Researcher: The target is a bacteriocin immunity protein from Companilactobacillus sp.: MNDNNQEINQLLDLLGQTYSDPQVQRNPSLKNLLQTVAADLEQSKDIELIINKYFKSLSLADSLSQSSTLNKLIVTLKNHSS

The starting binder is an antibody Fv: VH: EVKLHQSGAELVNPGASVKISCKAPGYIFSDFATEWVKQRPGHGLEWIGEIIVGNGRTNYNEKFKDKATFTADTSSNTAYMQLSSLTSDDSAVYYCAKFYHVYWGQGTTVTVSS VL: DIELTQSPSSMYASLGERVTITCKASQDIDGLLNWFQQKPGKSPKTLIYHADNLKDGVPSRFSGSGSGQDYSLIISSLEFEDMGIYYCLQNNDFTTTFGGGTKLELK

Structure prediction before any mutation:
Amino acid sequence: MNDNNQEINQLLDLLGQTYSDPQVQRNPSLKNLLQTVAADLEQSKDIELIINKYFKSLSLADSLSQSSTLNKLIVTLKNHSS
Amino acid sequence: EVKLHQSGAELVNPGASVKISCKAPGYIFSDFATEWVKQRPGHGLEWIGEIIVGNGRTNYNEKFKDKATFTADTSSNTAYMQLSSLTSDDSAVYYCAKFYHVYWGQGTTVTVSS
Amino acid sequence: DIELTQSPSSMYASLGERVTITCKASQDIDGLLNWFQQKPGKSPKTLIYHADNLKDGVPSRFSGSGSGQDYSLIISSLEFEDMGIYYCLQNNDFTTTFGGGTKLELK
């Protein structure tokens, strides 16, 4: 329970770092997607739900971007065991 | 839970300025934008712009760039909007919001006296 | 800017009725559309985010659907407390825009 909240907060931090990345900021649909992911994670407190709903869209954006923070976010989500 | 708290109602003279605050709890939200919205009866809702409290980056609706100025205080996780050269058209309820308007503040009524 | 066109602009409905409100975007917004309710003198309350995610604390009779340019808010069985104005909003470009609203009144 406390470990899950810590993991959620760490992921919210990474989402914020990704959102504020200049490469991401020039892409309105990506920045707004990232805000939506953060809102859904904060409300649901369920990382598996986030992966099921958003991983494919985020991965596509990562393959098209030069953002190292987005890539780090994708790797982090991928390594969260499912 | 995220709850946004705005400063109280303002009654101001034409030509004056007013500064509205919006405080978000929780440090982790400083990297996401705080959005500002104007609402007048019969005019719908208008997006004024946004600021990222954590780094001060701003984005203004062109319509409001000469009216609104955003600032922030990262230590208190507080965003500010200053409205300048007030006229009766600036009388409205002003809202802040975060996470693509998922969370809203309670609103700040600004009344510009005649 | 992306224009959002809500339909209808106002409507009357009976308790227990299924209500559908639509929002059409001038271009594809990739599901980045929120729905919120506002009652007179009150702050907005988000109902649905990212087309179909129900915000915590919102009754399950509310749902959202849609993709691309076409989105709907659905109230499966209207209740007295559901009176108010419903808005859509999007931020899939550099400017957030809002629908014109739908005023929902009970018969």
């Amino acid at each position: 329970m406390n470990d899950n909240n810590q993991e959620i907060n760490q992921l919210l931090d990474l989402l914020g770092q990704t959102y504020s990345d200049p490469q991401v900021q020039r892409n309105p649909s990506l920045k707004n997607l990232l805000q939506t992911v953060a809102a859904d994670l904060e409300q649901s407190k369920d990382i598996e739900l986030i992966i099921n709903k958003y991983f494919k869209s985020l991965s596509l954006a990562d393959s098209l971007s030069q953002s190292s923070t987005l890539n780090k976010l994708i790797v982090t989500l991928k390594n969260h065991s499912s | 839970e995220v709850k946004l708290h705005q400063s109280g109602a303002e009654l101001v003279n034409p030509g004056a300025s007013v500064k509205i605050s919006c405080k978000a709890p929780g440090y982790i939200f400083s990297d996401f934008a705080t959005e500002w919205v104007k609402q007048r009866p019969g005019h719908g809702l208008e997006w004024i712009g946004e600021i990222i409290v954590g780094n001060g980056r701003t984005n203004y609706n062109e319509k409001f760039k000469d009216k609104a100025t955003f600032t922030a205080d990262t230590s208190s996780n507080t965003a500010y909007m200053q409205l300048s050269s007030l006229t009766s058209d600036d009388s409205a309820v002003y809202y802040c919001a975060k996470f693509y308007h998922v969370y809203w503040g309670q609103g700040t009524t600004v009344t510009v006296s005649s | 800017d992306i224009e959002l066109t809500q339909s209808p602009s106002s409507m009357y409905a009976s308790l227990g009725e299924r209500v559908t409100i639509t929002c059409k975007a001038s271009q594809d917004i990739d599901g980045l559309l929120n729905w919120f309710q506002q009652k007179p003198g009150k702050s907005p309350k988000t109902l649905i985010y990212h087309a179909d995610n129900l915000k915590d604390g919102v009754p399950s009779r509310f749902s959202g659907s849609g993709s691309g340019q076409d989105y709907s808010l659905i109230i499966s069985s209207l209740e007295f407390e559901d009176m108010g104005i419903y808005y859509c909003l999007q931020n899939n470009d550099f400017t957030t825009t809002f629908g014109g609203g739908t005023k929902l009144e009970l018969k």

Where does it sit?

Modeller: Across the target's helices, from Leu12 to Gln43, and at Lys53 and Tyr54. Numbering is sequential along each chain; binder residues are marked heavy or light, and the rest are the target's. All structures and binding effects here are computed estimates, untested by experiment.

Researcher: Heavy Tyr100 rests against Asn32, and heavy Val102 against Ala39. I wonder whether heavy Y100G with heavy V102R makes a weaker binder.

Modeller: Stronger, in fact, by prediction, so this mutant becomes the working design. Heavy Gly100 grazes Gln35, while heavy Arg102 keeps the Ala39 contact and hydrogen-bonds to the Thr36 backbone. Arginine's reach may help, though neither swap is isolated.

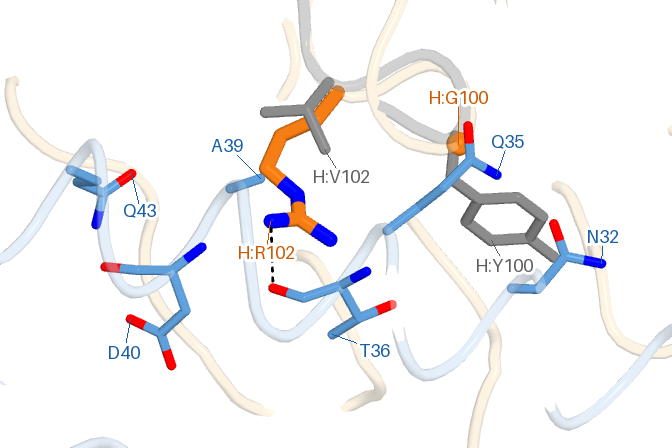
Heavy Y100G and V102R near Asn32, Gln35, Thr36 and Ala39, with old side chains gray, new ones orange and target residues blue. Dashes in these pictures mark polar contacts in a single prediction; the discussion ignores those that don't recur across predictions.

Researcher: Heavy Phe32 touches Leu15, Gly16, Tyr19, Gln35 and Ala38. Describe how heavy F32A binds compared with the working design.

Modeller: Far more weakly, the prediction says. The mutant cannot be placed reliably, so its contacts are unknown. Alanine probably leaves a gap where the ring lies between helices.

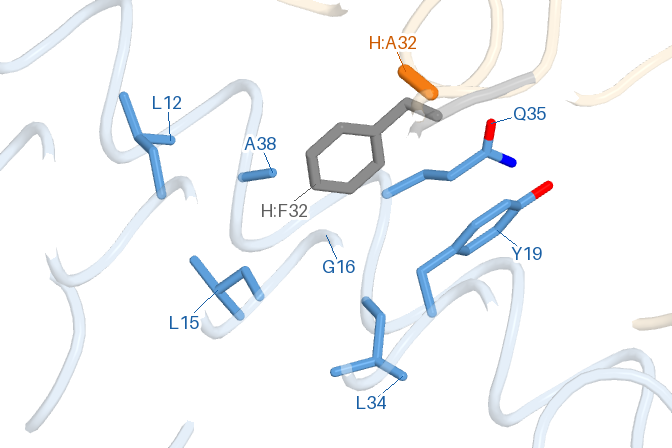
Heavy F32A laid onto the earlier pose, near Leu15, Gly16, Tyr19, Gln35 and Ala38.

Researcher: Light Tyr49 hydrogen-bonds to Asp40 and touches Gln43, which light Leu54 brushes. True or false: light Y49F with light L54I costs some binding.

Modeller: True, predicted binding is lost. Light Phe49 lies against Thr36, and light Ile54 makes no lasting contact. Losing the hydroxyl that bonds to Asp40 is a plausible cause, but either swap could contribute.

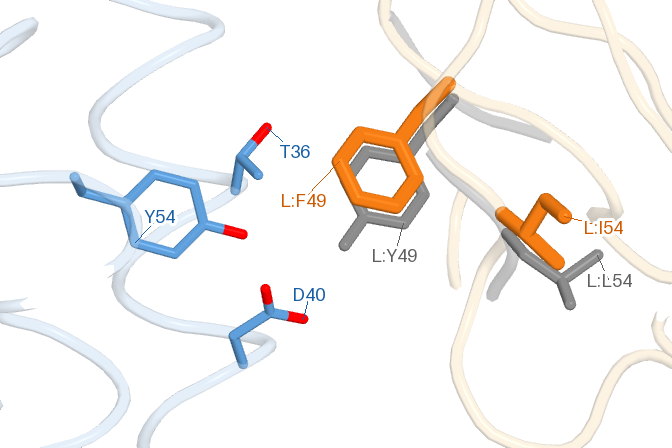
Light Y49F and L54I with Thr36, Asp40 and Tyr54, the old binder laid onto the new pose.

Researcher: Heavy Glu35 grazes the target's Gln35, and light His50 meets Thr36. How would heavy E35Q with light H50Y change the interaction?

Modeller: It likely wouldn't, as modelled. Heavy Gln35 stays marginal, while light Tyr50 spreads over Leu33, Thr36 and Tyr54 without evident benefit. Neither swap is kept.

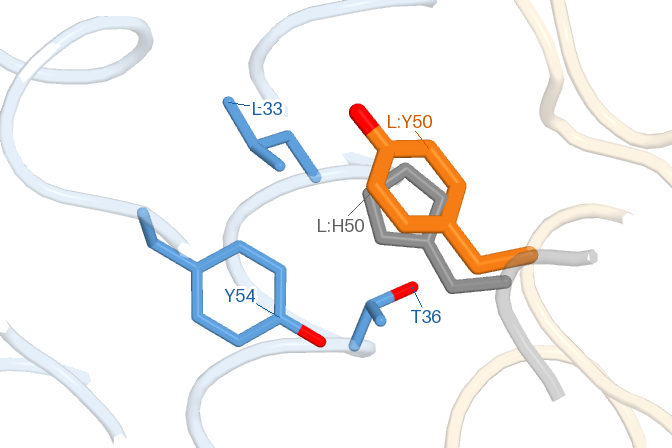
Light H50Y near Leu33, Thr36 and Tyr54.

Researcher: Heavy Asp31 sits against Gly16, close to the similarly charged Asp13. Does heavy D31Y weaken the interaction?

Modeller: No, the predicted interaction tightens, and the swap joins the working design. Heavy Tyr31 hydrogen-bonds to Asp13 and covers it, Gly16 and Gln17. It probably relieves repulsion while laying a ring on the flat surface that glycine leaves.

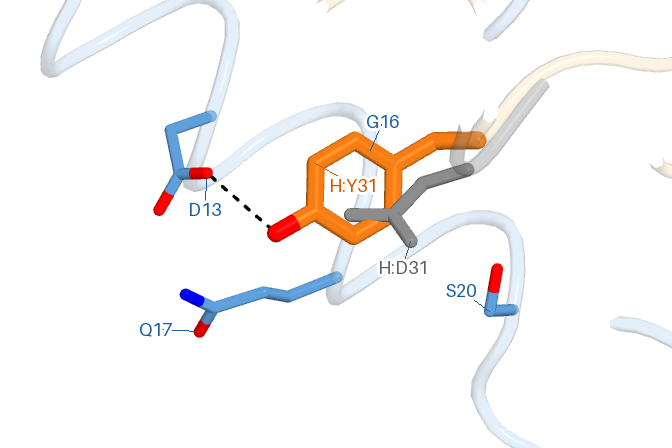
Heavy D31Y near Asp13, Gly16, Gln17 and Ser20.

Researcher: Heavy Phe99 covers Gln35, Ala38 and Ala39; light Thr96 has no stable contact. Summarise the consequence of heavy F99L with light T96R.

Modeller: Reduced binding is predicted. Heavy Leu99 retains only Ala39, and light Arg96 hydrogen-bonds to Asn32 but approaches the positive Lys31. The bonds from heavy Tyr31 to Asp13 and heavy Arg102 to Thr36 disappear. Poorer packing and repulsion could both matter.

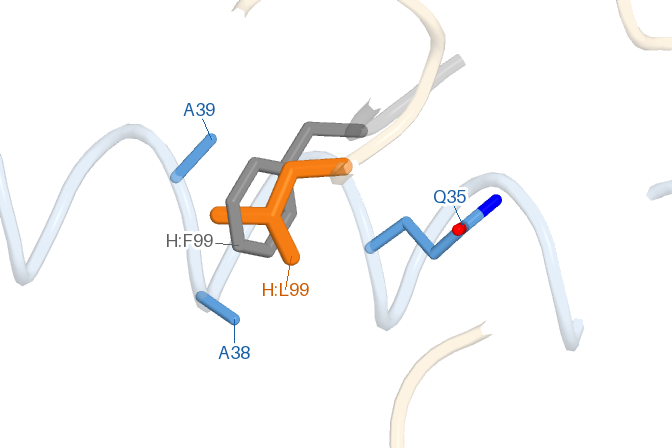
Heavy F99L near Gln35, Ala38 and Ala39.

Researcher: Heavy Ile28 touches Leu12, and light Leu32 touches Ser29. Might heavy I28F with light L32G make a weaker binder?

Modeller: Not weaker; it is predicted to be stronger, and both swaps carry forward. Heavy Phe28 spans Leu12, Ala38 and Glu42, while light Gly32 skims Asn32. Hydrogen bonds shift too: heavy Gly100 gains Gln35, while heavy Tyr31 loses Asp13 and light Asn91 loses Asn32. The ring may help by bridging helices, but the gain belongs to the pair.

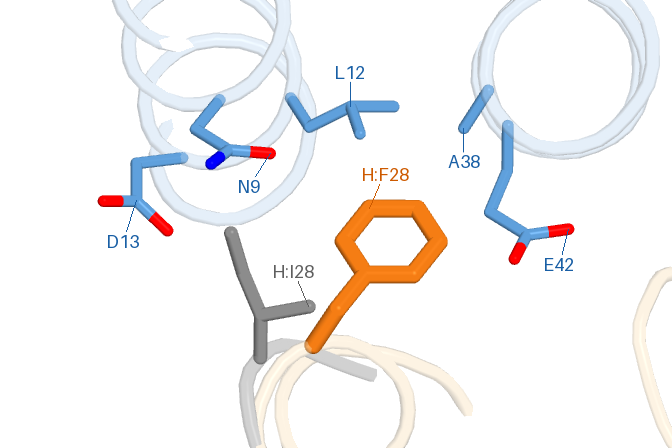
Heavy I28F near Leu12, Ala38 and Glu42.

Researcher: Heavy Phe99 now lies against Gln35 and Ala39. Describe how heavy F99L alone compares with the working design.

Modeller: It is expected to bind more weakly. Leucine keeps Ala39 but loses Gln35, and heavy Arg102 loses the salt bridge it now makes with Asp40. The ring may both cover the helix and position its own loop.

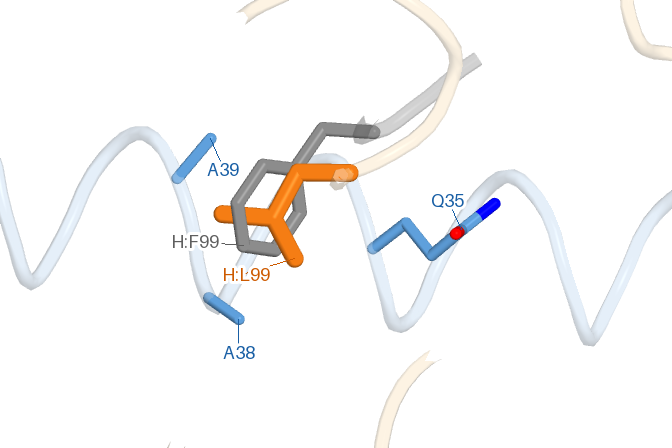
Heavy F99L beside Gln35, Ala38 and Ala39.

Researcher: Light Asn91 touches Asn32. True or false: light N91V costs some binding.

Modeller: False; predicted binding is retained. Valine also touches Asn32, suggesting the amide is dispensable, although heavy Gly100 loses its backbone bond to Gln35. The working design stays unchanged.

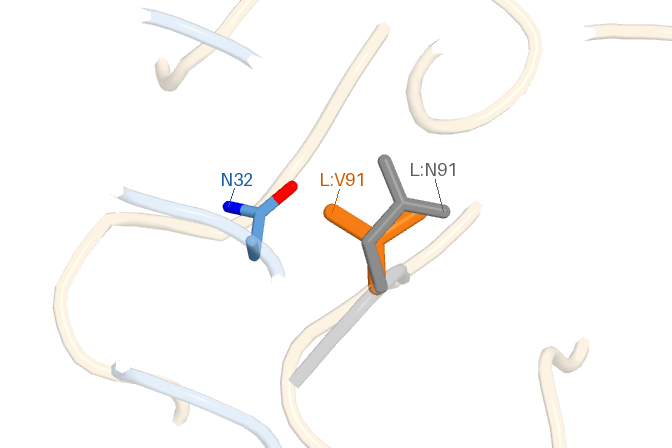
Light N91V beside Asn32.

Researcher: Light Asn92 meets Ser29, and heavy Phe99 meets Gln35 and Ala39. How would heavy F99L with light N92D change the interaction?

Modeller: It would weaken it greatly, by prediction. Light Asp92 hydrogen-bonds to Ser29, heavy Leu99 keeps only Ala39, and heavy Arg102 loses Ala39 and Asp40. The contacts don't clearly explain why the drop exceeds that of heavy F99L alone.

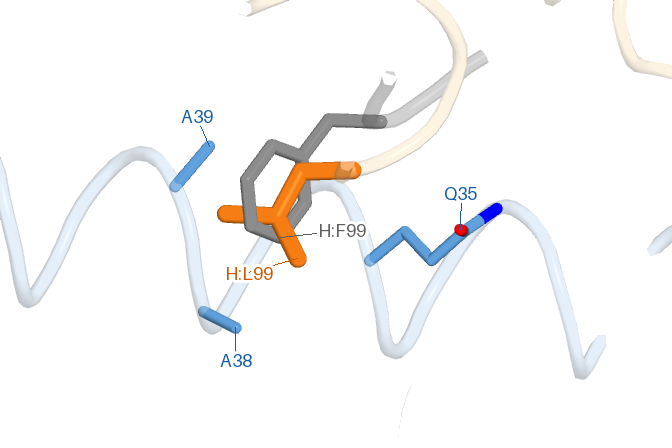
Heavy F99L with Gln35, Ala38 and Ala39.

Researcher: Heavy Asn55 just reaches Ser20. Does heavy N55Q, with heavy F99I replacing the ring on Gln35 and Ala39, weaken the interaction?

Modeller: Yes, the modelled interaction weakens. Heavy Gln55 settles against Ser20, and heavy Ile99 keeps Gln35 and Ala39. Yet, as in the preceding leucine mutant, heavy Arg102 loses Asp40 and heavy Tyr103 its bond to Gln43. Aliphatic side chains may support this loop less well than a ring.

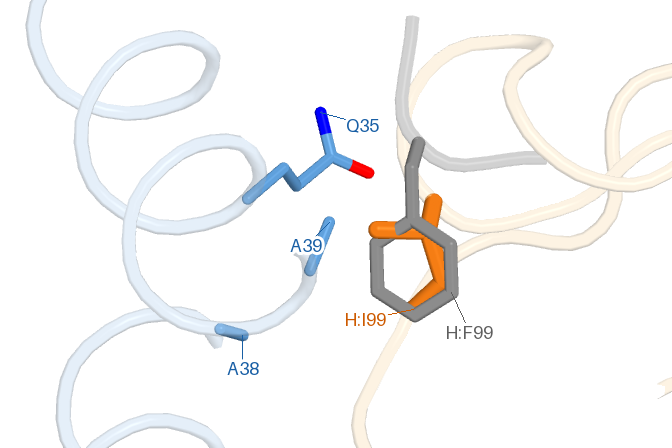
Heavy F99I near Gln35, Ala38 and Ala39.

Researcher: Summarise the consequence of light N92D alone, where asparagine touches Ser29.

Modeller: Essentially unaltered predicted binding, so it isn't adopted. Aspartate hydrogen-bonds to Ser29, perhaps merely replacing a bond to water.

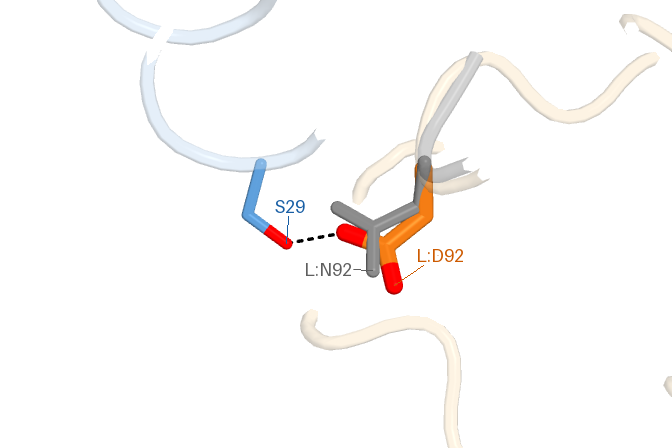
Light N92D beside Ser29.

Researcher: Light Asn91 and light Asn92 contact Asn32 and Ser29, respectively. I wonder whether combining light N91V and N92D makes a weaker binder.

Modeller: Not weaker, just about equivalent in the prediction. Valine touches Asn32, aspartate bonds to Ser29, and heavy Gly100 again loses its bond to Gln35. Both positions seem tolerant, and neither swap is kept.

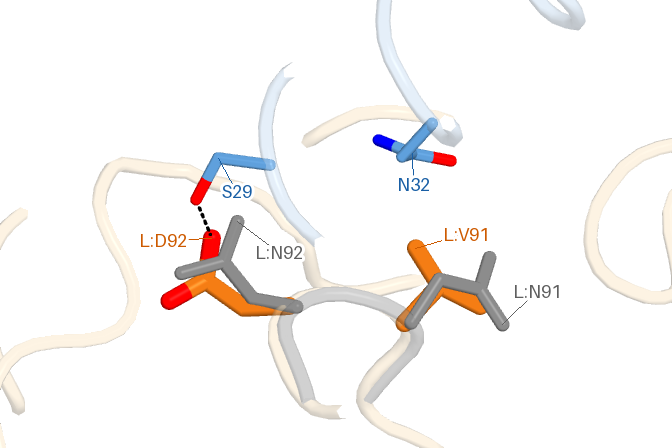
Light N91V and N92D near Ser29 and Asn32.

Researcher: Heavy Phe28 spans Leu12, Ala38 and Glu42. Describe how heavy F28Y binds.

Modeller: More weakly than the working design, as computed. Tyrosine retains only Leu12. Its hydroxyl may be hard to accommodate, displacing the ring from Ala38 and Glu42.

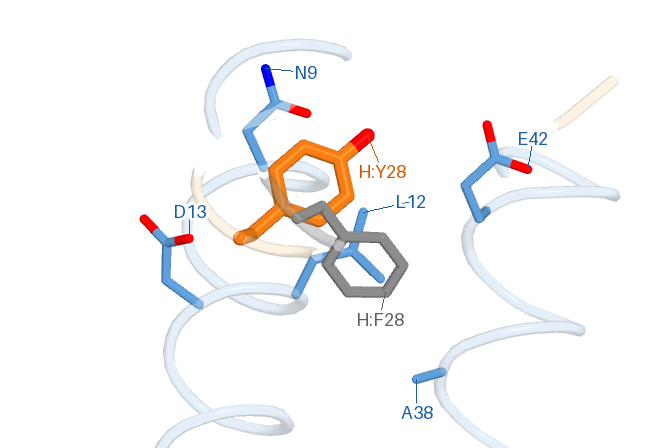
Heavy F28Y near Leu12, Ala38 and Glu42.

Researcher: Heavy Phe28 has those same partners, and heavy Glu50 forms a salt bridge with Lys31. True or false: heavy F28L with heavy E50D costs binding.

Modeller: True, a loss is predicted. Heavy Leu28 only brushes Asn9, and heavy Asp50 has no persistent contact. Both seem too short for the old partners, though their effects can't be separated.

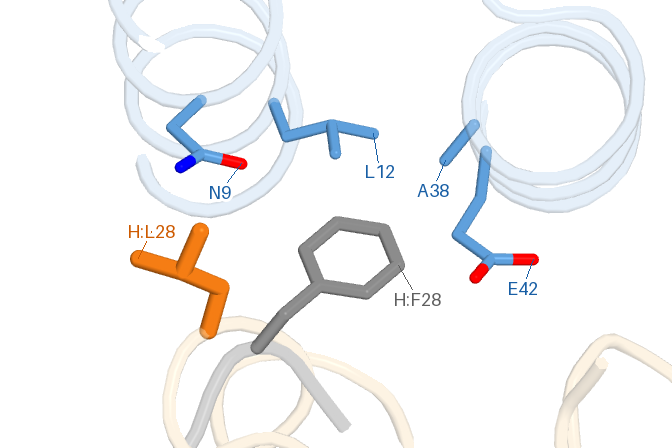
Heavy F28L near Asn9, Leu12, Ala38 and Glu42.

Researcher: Heavy Arg102 touches Ala39 and pairs with Asp40; light Phe94 lies against Arg26 and Pro28. How would heavy R102L with light F94L change the interaction?

Modeller: It is predicted to weaken it. Heavy Leu102 touches Ala39 and Gln43 but cannot form the salt bridge, and light Leu94 keeps only Pro28. Either loss could be responsible.

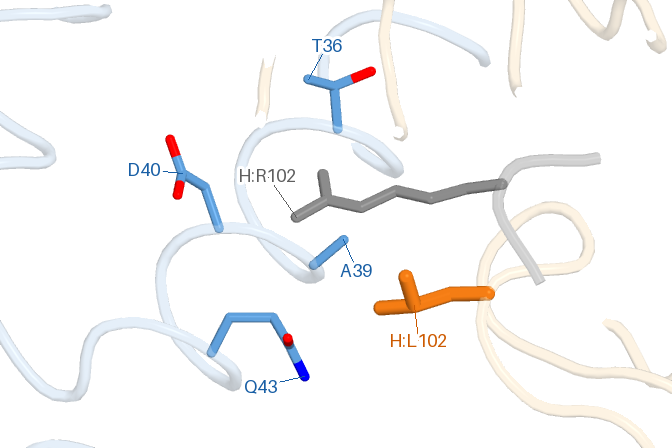
Heavy R102L near Thr36, Ala39, Asp40 and Gln43.

Researcher: Which design is best overall?

Modeller: The one carrying heavy I28F, D31Y, Y100G and V102R with light L32G. It is predicted to bind far better than the start, with a confidently modelled interface: VH: EVKLHQSGAELVNPGASVKISCKAPGYFFSYFATEWVKQRPGHGLEWIGEIIVGNGRTNYNEKFKDKATFTADTSSNTAYMQLSSLTSDDSAVYYCAKFGHRYWGQGTTVTVSS VL: DIELTQSPSSMYASLGERVTITCKASQDIDGGLNWFQQKPGKSPKTLIYHADNLKDGVPSRFSGSGSGQDYSLIISSLEFEDMGIYYCLQNNDFTTTFGGGTKLELK

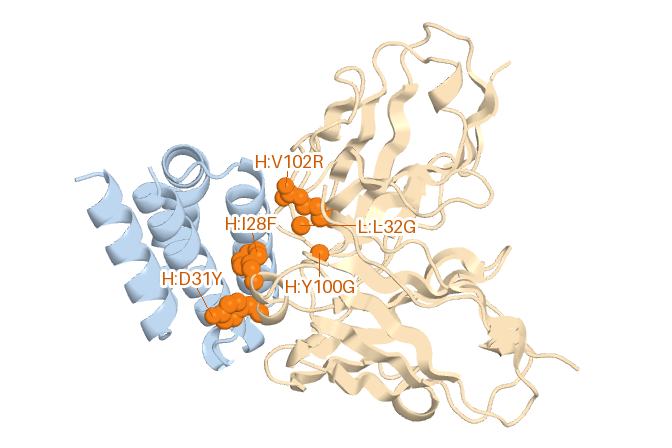
The final complex, target pale blue and binder pale orange, with side chains that differ from the start as orange spheres.

Researcher: What does this target want from a binder?

Modeller: The predictions favor aromatic rings over the small helix residues Gly16, Ala38 and Ala39. Single swaps support phenylalanine at heavy 28, 32 and 99, and tyrosine at heavy 31.

Paired swaps suggest, less firmly, arginine at heavy 102 and tyrosine at light 49 for Asp40, glutamate at heavy 50 for Lys31, and phenylalanine at light 94 for Arg26 and Pro28. Light 91 tolerates valine, and light 92 aspartate while heavy Phe99 remains.

The predictions argue against alanine at heavy 32, leucine or isoleucine at heavy 99, a hydroxyl on the heavy 28 ring, and probably like charges beside Asp13 or Lys31.